Scientist: The target is a DUF4160 domain-containing protein from Coriobacteriaceae: MLGRHRGNKPRLFLFQGFAIFFWTGEDGELVHVHVAKGRPTVGATKIWLTRNGGCVLASNGSKLCKKDLANVMDFVLANHAEICDRWKAYFHGDISFYK

The starting binder is a nanobody: QVQLVESGGALVQPGGSLRLSCAASGRISGIQSVRWYRQAPGKEREWVAYIQWDGDFKLYEDSVKGRFTISRDDARNTVYLQMNSLKPEDTAVYYCAASKFEGLEMYLYWGQGTQVTVSS

Co-folded model of the target and the binder:
């Protein structure tokens, strides 16, 4: 599995130079990830996970090009179950999906 | 929309080989990758192999590494799973699935499955 378990920092995958992560204080929100070039930044690209194992682009603040966005979103799909498990573990609660 | 049709499932003896096909048709624009999954009776569906649609990147689940090979014929829009050294534990319905990017969304689209049975 590419990009998993990158040390003791915030919940990160590192995939092809993109950080994929949660922010602290997102408990109670619909499950999602942020994507930034290099390291976590405010206003980064946001991707909702869907209950059926898909994902939806919420915003593209990191300005990923179309090809990179497709690759990152495919990575999110490949790791959908693990992302959900880590969200549940991190926020100590039930998980809710955008759709 | 995109349609995926698996074929090639059969009954084989342990140690045998099969090649599965996943033919894509319809709206294939936007396919990012194709994957094989399998589901044995009474078990959850599990991932087996992955191939990029427009690239050479491939991945395999640990239990099939060295025995299974995923490949693609671009002219036929078909992905293959070559399965060698088959074991009874490989008995399952095998599904292909394509990840497809449409607008702001990415979803998996599934074929109907093909039965592989490895038995004496």
């Amino acid at each position: 599995m590419l990009g998993r378990h990158r040390g003791n920092k915030p919940r990160l995958f590192l995939f092809q130079g993109f950080a994929i992560f949660f922010w602290t204080g997102e408990d109670g929100e619909l499950v999602h990830v942020h994507v930034a070039k290099g390291r976590p930044t405010v206003g980064a690209t946001k991707i909702w996970l869907t209950r059926n194992g898909g994902c939806v682009l919420a915003s593209n603040g990191s300005k990923l090009c179309k090809k990179d966005l497709a690759n990152v979103m495919d990575f999110v799909l490949a790791n959908h179950a693990e992302i959900c498990d880590r969200w549940k573990a991190y926020f100590h609660g039930d998980i809710s999906f955008y759709k | 929309q995109v349609q995926l049709v698996e074929s090639g499932g059969a009954l084989v003896q342990p140690g045998g080989s099969l090649r599965l096909s996943c033919a894509a048709s319809g709206r294939i624009s936007g396919i990012q990758s194709v994957r094989w999954y399998r589901q044995a009776p009474g078990k959850e569906r599990e991932w087996v192999a992955y191939i990029q649609w427009d690239g050479d990147f491939k991945l395999y689940e640990d239990s099939v590494k060295g025995r299974f090979t995923i490949s693609r014929d671009d002219a036929r829009n078909t992905v293959y799973l070559q399965m060698n050294s088959l074991k009874p534990e490989d008995t399952a319905v095998y599904y292909c699935a394509a990840s497809k990017f449409e607008g702001l969304e990415m979803y998996l689209y599934w074929g109907q499955g093909t039965q592989v049975t490895v038995s004496s």

How does it sit on the target?

Colleague: Both structures and binding outcomes here are computed, not measured. Numbering is sequential along each chain, not by an antibody scheme.

The binder's Ser33, Arg35, Tyr50 and Ser99 hydrogen-bond to Asp74 on a target helix, with binder Gln32 alongside. In the binder's CDR3 loop, Leu104 and Met106 pair backbone to backbone with target strand residues Leu57 and Cys55, and the methionine side chain lies against the helix.

Scientist: What happens to affinity when Gln32Arg is introduced into CDR1?

Colleague: Predicted affinity falls sharply. The glutamine rests against target Ala70 and Asp74 and hydrogen-bonds to Asn71. The variant has no reliable pose, but arginine may be too long for this spot, despite the nearby acid.

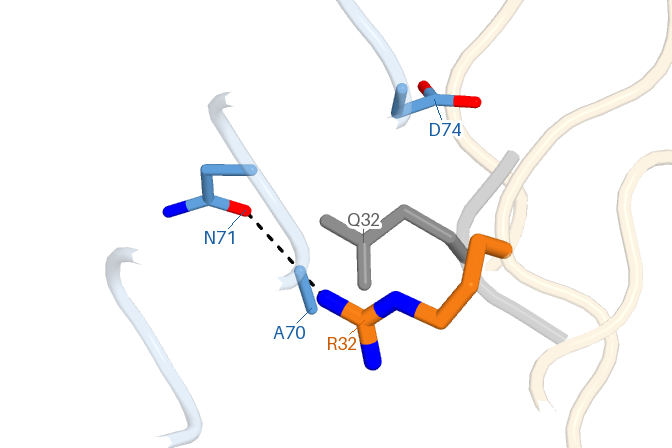
Gln32Arg beside target Ala70, Asn71 and Asp74, with the old side chain gray, the new one orange and target residues blue. Here and below, any dashes link polar atoms that lie close in one sampled model; the description keeps to bonds found in a majority of the models.

Scientist: Does Gln32Arg+Tyr107Phe bind better or worse than the starting design?

Colleague: Worse, by prediction. Binder Tyr107 only grazes target Leu77 and Lys99, and phenylalanine removes its hydroxyl. The loss is milder than with arginine alone, but the pose is too uncertain to say why.

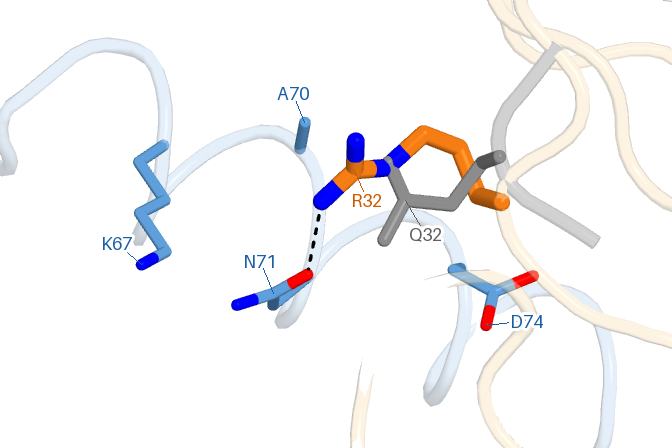
Gln32Arg near target Lys67, Ala70, Asn71 and Asp74.

Scientist: Would Arg35Gly be an affinity-maturing change?

Colleague: No, it severely erodes predicted affinity. This CDR1 arginine forms a salt bridge with target Asp74, hydrogen-bonds to its backbone and touches Ala78. Glycine has no side chain to do any of that, which may explain why no dependable pose emerges.

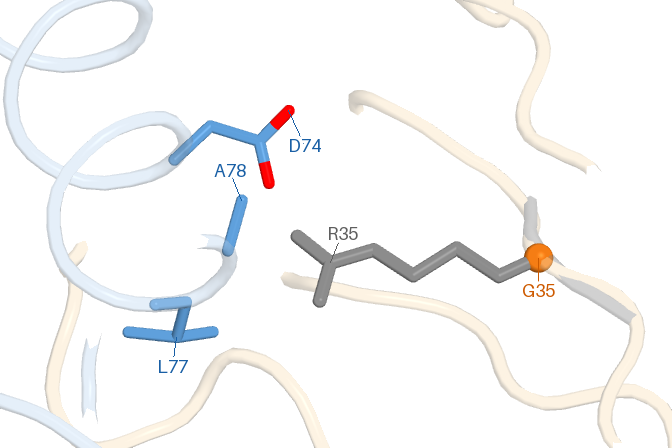
Arg35Gly, laid onto the earlier design's pose, with target Asp74, Leu77 and Ala78.

Scientist: What happens when the binder carries Ser99Asp?

Colleague: Binding is expected to deteriorate badly. This CDR3 serine hydrogen-bonds to target Asp74. The variant cannot be placed with confidence, but putting a negative charge beside that carboxylate plausibly trades a bond for repulsion.

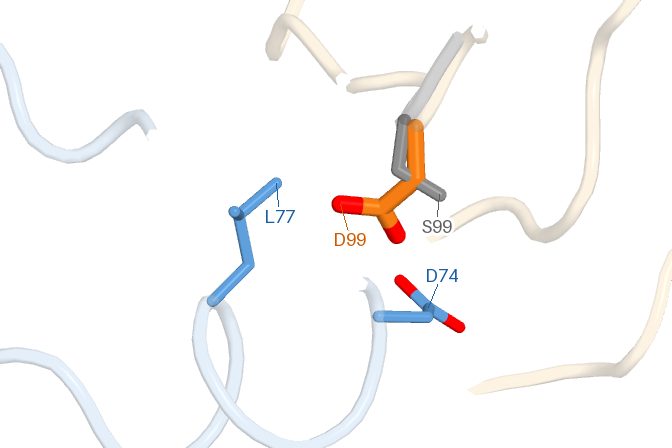
Ser99Asp, laid onto the earlier design's pose, with target Asp74 and Leu77.

Scientist: Does the Glu105Ile variant lose affinity?

Colleague: Yes, a loss is predicted. In CDR3, Glu105 lies against target Val56 and forms a salt bridge with target Lys99. Isoleucine might suit the valine but cannot pair with the lysine. That is an inference, since its placement is unresolved.

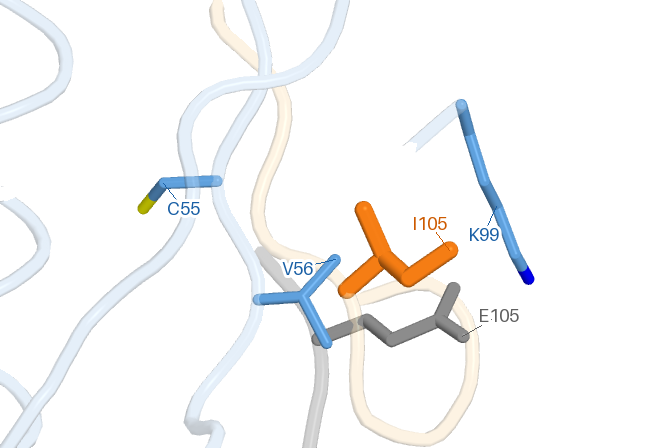
Glu105Ile with target Cys55, Val56 and Lys99.

Scientist: Is Gln32Tyr+Ser99Tyr better, worse or the same as the starting design?

Colleague: Far worse in the predictions, with no convincing pose. Large rings replace the binder's hydrogen-bond partners for target Asn71 and Asp74 and may crowd the helix. This pair alone cannot apportion the blame.

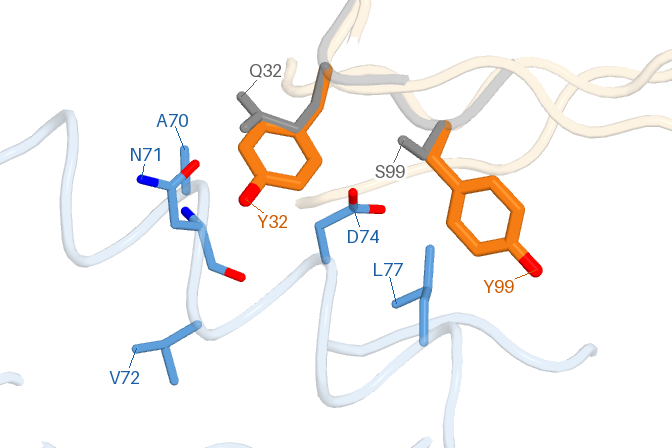
Gln32Tyr+Ser99Tyr, laid onto the earlier design's pose, with target Ala70, Asn71, Val72, Asp74 and Leu77.

Scientist: What does Ser33Gly+Glu105Leu do to affinity?

Colleague: Computed affinity falls steeply. The binder gives up both a hydroxyl that bonds to target Asp74 and the charge that pairs with target Lys99. Either loss could matter, and the new contacts are uncertain.

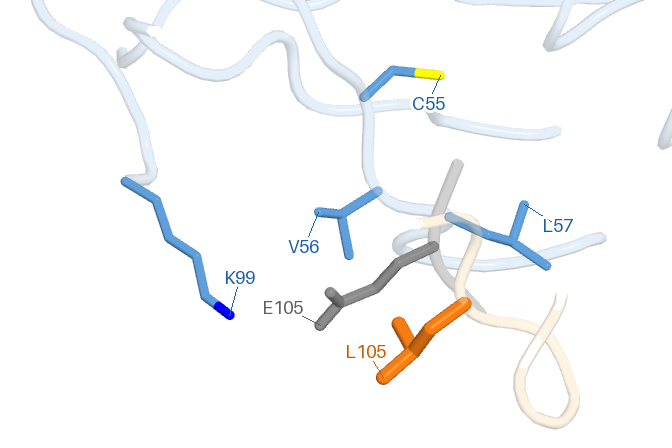
Glu105Leu with target Cys55, Val56, Leu57 and Lys99.

Scientist: Tell me whether Phe101Leu leaves binding better or worse.

Colleague: Better, as modelled, so this variant becomes the incumbent, the design that further changes build on. Both CDR3 side chains rest against target Met73. The smaller, branched leucine may fit the helix surface more comfortably than a flat ring, though the contacts alone don't explain the gain.

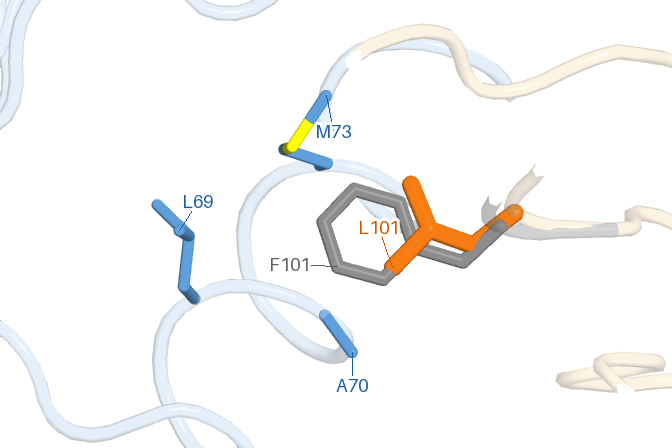
Phe101Leu with target Leu69, Ala70 and Met73.

Scientist: Would Leu59Phe mature affinity?

Colleague: No, predicted affinity stays about flat, and the incumbent keeps Leu59. This CDR2 leucine touches target Leu2, whereas phenylalanine finds no lasting partner. That contact therefore seems to contribute little.

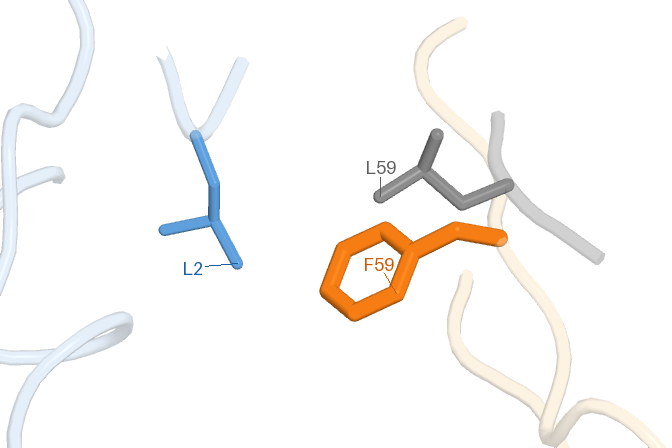
Leu59Phe with target Leu2.

Scientist: What happens to binding with Ser33Tyr?

Colleague: It is predicted to deteriorate greatly. The small CDR1 serine hydrogen-bonds to target Asp74. Tyrosine also has a hydroxyl, but holds it much farther out on a bulky ring. It probably cannot make the same bond, and no trustworthy pose appears.

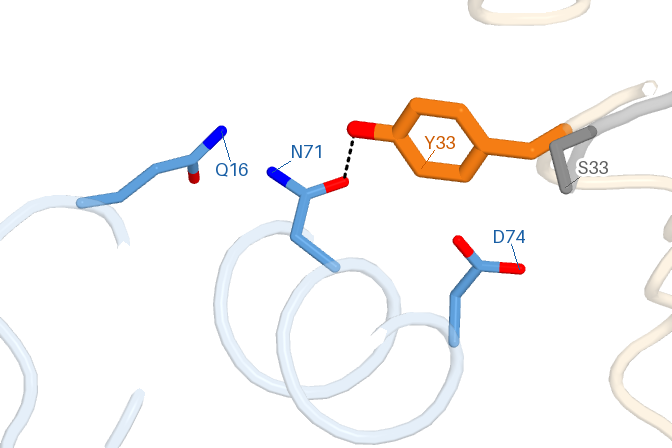
Ser33Tyr with target Gln16, Asn71 and Asp74.

Scientist: Does Ser99Tyr on its own lose affinity?

Colleague: Yes, the computed loss is large, and the variant has no well-defined pose. Tyrosine here is thus harmful without any change at binder position 32. The space where serine meets target Asp74 is probably too tight for a ring.

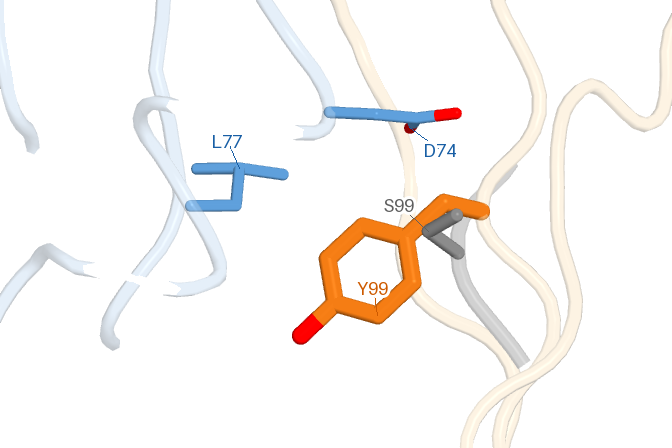
Ser99Tyr with target Asp74 and Leu77.

Scientist: Is Gln32Lys better, worse or the same as the incumbent?

Colleague: Much worse, by prediction. Lysine still touches target Ala70 but loses the hydrogen bond to Asn71 and the packing against Asp74. As with arginine, a long, positive side chain seems a poor fit. A nearby acid does not guarantee a salt bridge.

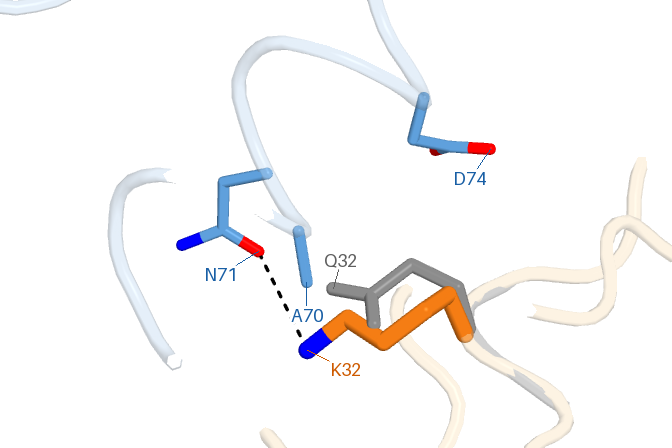
Gln32Lys with target Ala70, Asn71 and Asp74.

Scientist: What happens to affinity with Gln32His+Tyr50Asp?

Colleague: Predicted affinity rises, and both changes join Leu101 in the incumbent. Histidine keeps glutamine's contacts, including the hydrogen bond to target Asn71, and adds packing against that residue. In CDR2, Asp50 gives up tyrosine's contact with target Leu2 and its hydrogen bond to Asp74, and puts a like charge near that acid, which looks unfavorable.

Elsewhere, binder Trp47 now meets target Ala78 while binder Arg35 loses that contact. Binder Gln52 gains a hydrogen bond to target Asn71, and binder Phe57 settles against target Phe15. This variant alone cannot show which change deserves the credit.

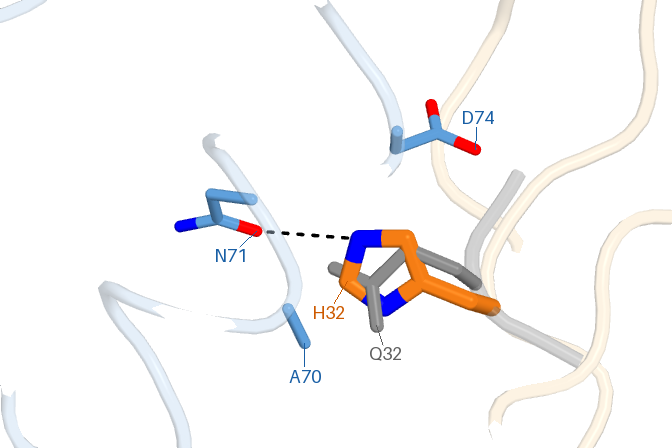
Gln32His with target Ala70, Asn71 and Asp74.

Scientist: Does Leu104Gly leave binding better or worse?

Colleague: Worse, as modelled. Glycine keeps the backbone hydrogen bond with target Leu57 but loses the packing against it. Binder Leu59 picks up a contact with target Phe15, apparently too little to compensate. The leucine side chain at 104 seems to matter, and glycine may also loosen CDR3.

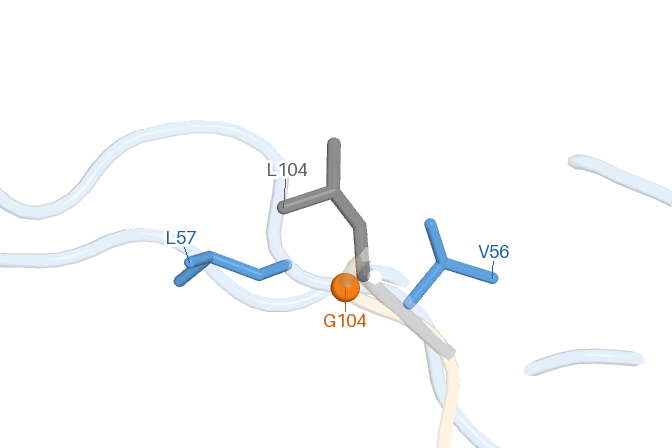
Leu104Gly with target Val56 and Leu57.

Scientist: Would Ser99Thr count as affinity-maturing?

Colleague: Yes, it is predicted to mature affinity, and it enters the incumbent. Threonine preserves the hydrogen bond to target Asp74. Its extra methyl group may steady the hydroxyl or fill a small gap, though no new contact accounts for the gain.

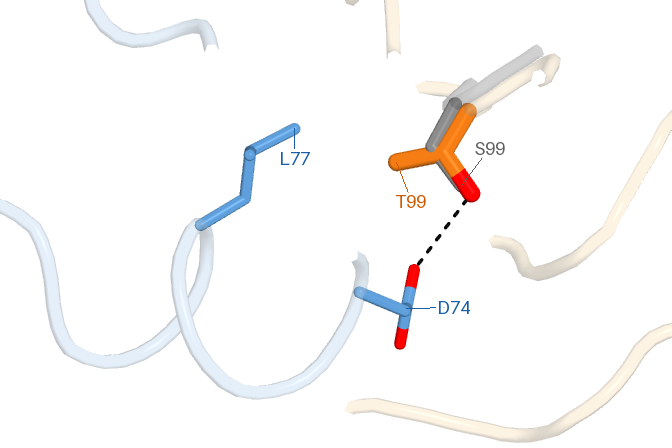
Ser99Thr with target Asp74 and Leu77.

Scientist: What happens when the binder carries the reversion His32Gln?

Colleague: Binding is expected to deteriorate, so His32 stays. Glutamine still touches target Ala70 and Asp74 and hydrogen-bonds to Asn71, but lacks the ring's packing against Asn71. This isolates a benefit of histidine in the incumbent, while the effect of binder Asp50 remains unknown.

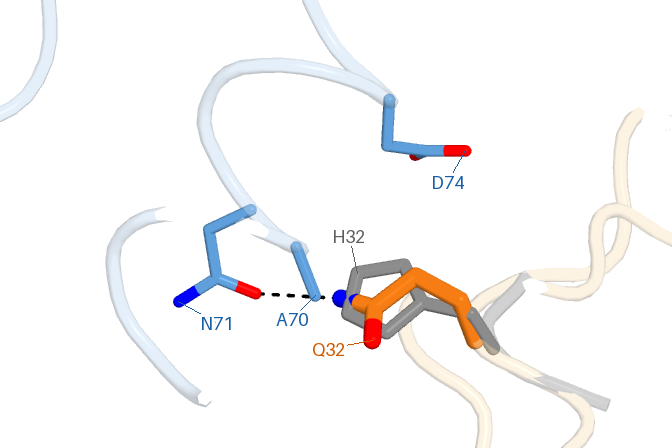
His32Gln with target Ala70, Asn71 and Asp74.

Scientist: Does the Leu104Ile variant lose affinity?

Colleague: No, predicted affinity is roughly preserved, and the incumbent keeps leucine. Isoleucine retains the backbone bond and packing with target Leu57 and also reaches Val56, without evident benefit. Either branched hydrophobic side chain appears adequate.

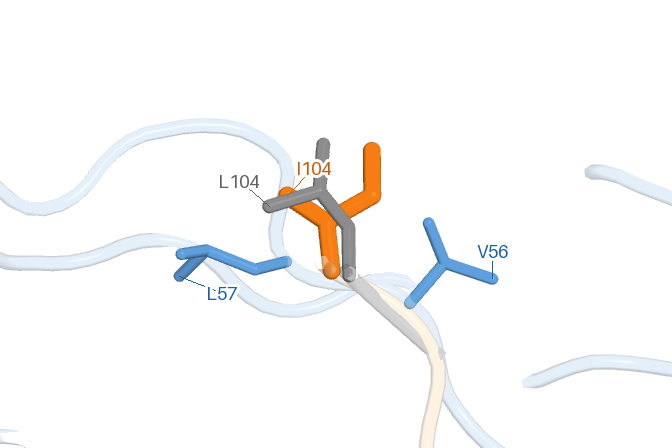
Leu104Ile with target Val56 and Leu57.

Scientist: Which design comes out best overall?

Colleague: The one carrying Gln32His+Tyr50Asp+Ser99Thr+Phe101Leu, which has a confidently modelled interface and is predicted to bind far better than the start: QVQLVESGGALVQPGGSLRLSCAASGRISGIHSVRWYRQAPGKEREWVADIQWDGDFKLYEDSVKGRFTISRDDARNTVYLQMNSLKPEDTAVYYCAATKLEGLEMYLYWGQGTQVTVSS

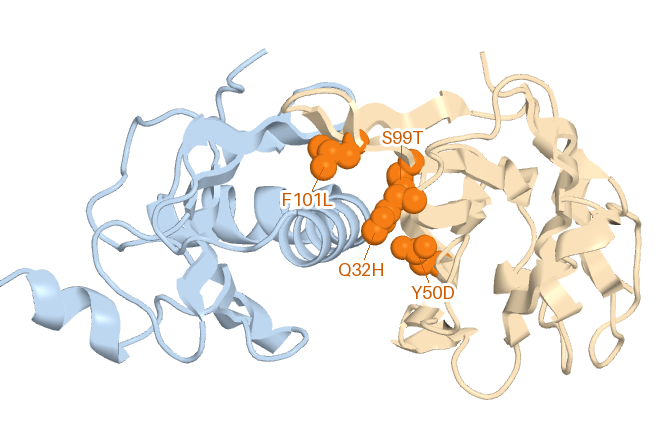
The whole final complex, with the target pale blue, the binder pale orange and the side chains that differ from the start as orange spheres.

Scientist: So what does this target want from a binder?

Colleague: The predictions favor closely fitted polar partners around target Asp74: the binder's positive Arg35 and small hydroxyl side chains at 33 and 99, with threonine preferred at 99. At binder position 32 they favor histidine, which both hydrogen-bonds to target Asn71 and lies against it.

In CDR3, they favor leucine over phenylalanine at 101 against target Met73, leucine or isoleucine at 104 against target Leu57, and glutamate at 105 opposite target Lys99. Binder Met106 spans strand and helix, though no variant tests it, and Asp50 is carried along without separate evidence that it helps.

On the binder, the predictions argue against long, positive side chains at 32, tyrosine at 33 or 99, an acid at 99, a hydrophobic replacement at 105, and cutting 35 or 104 back to glycine.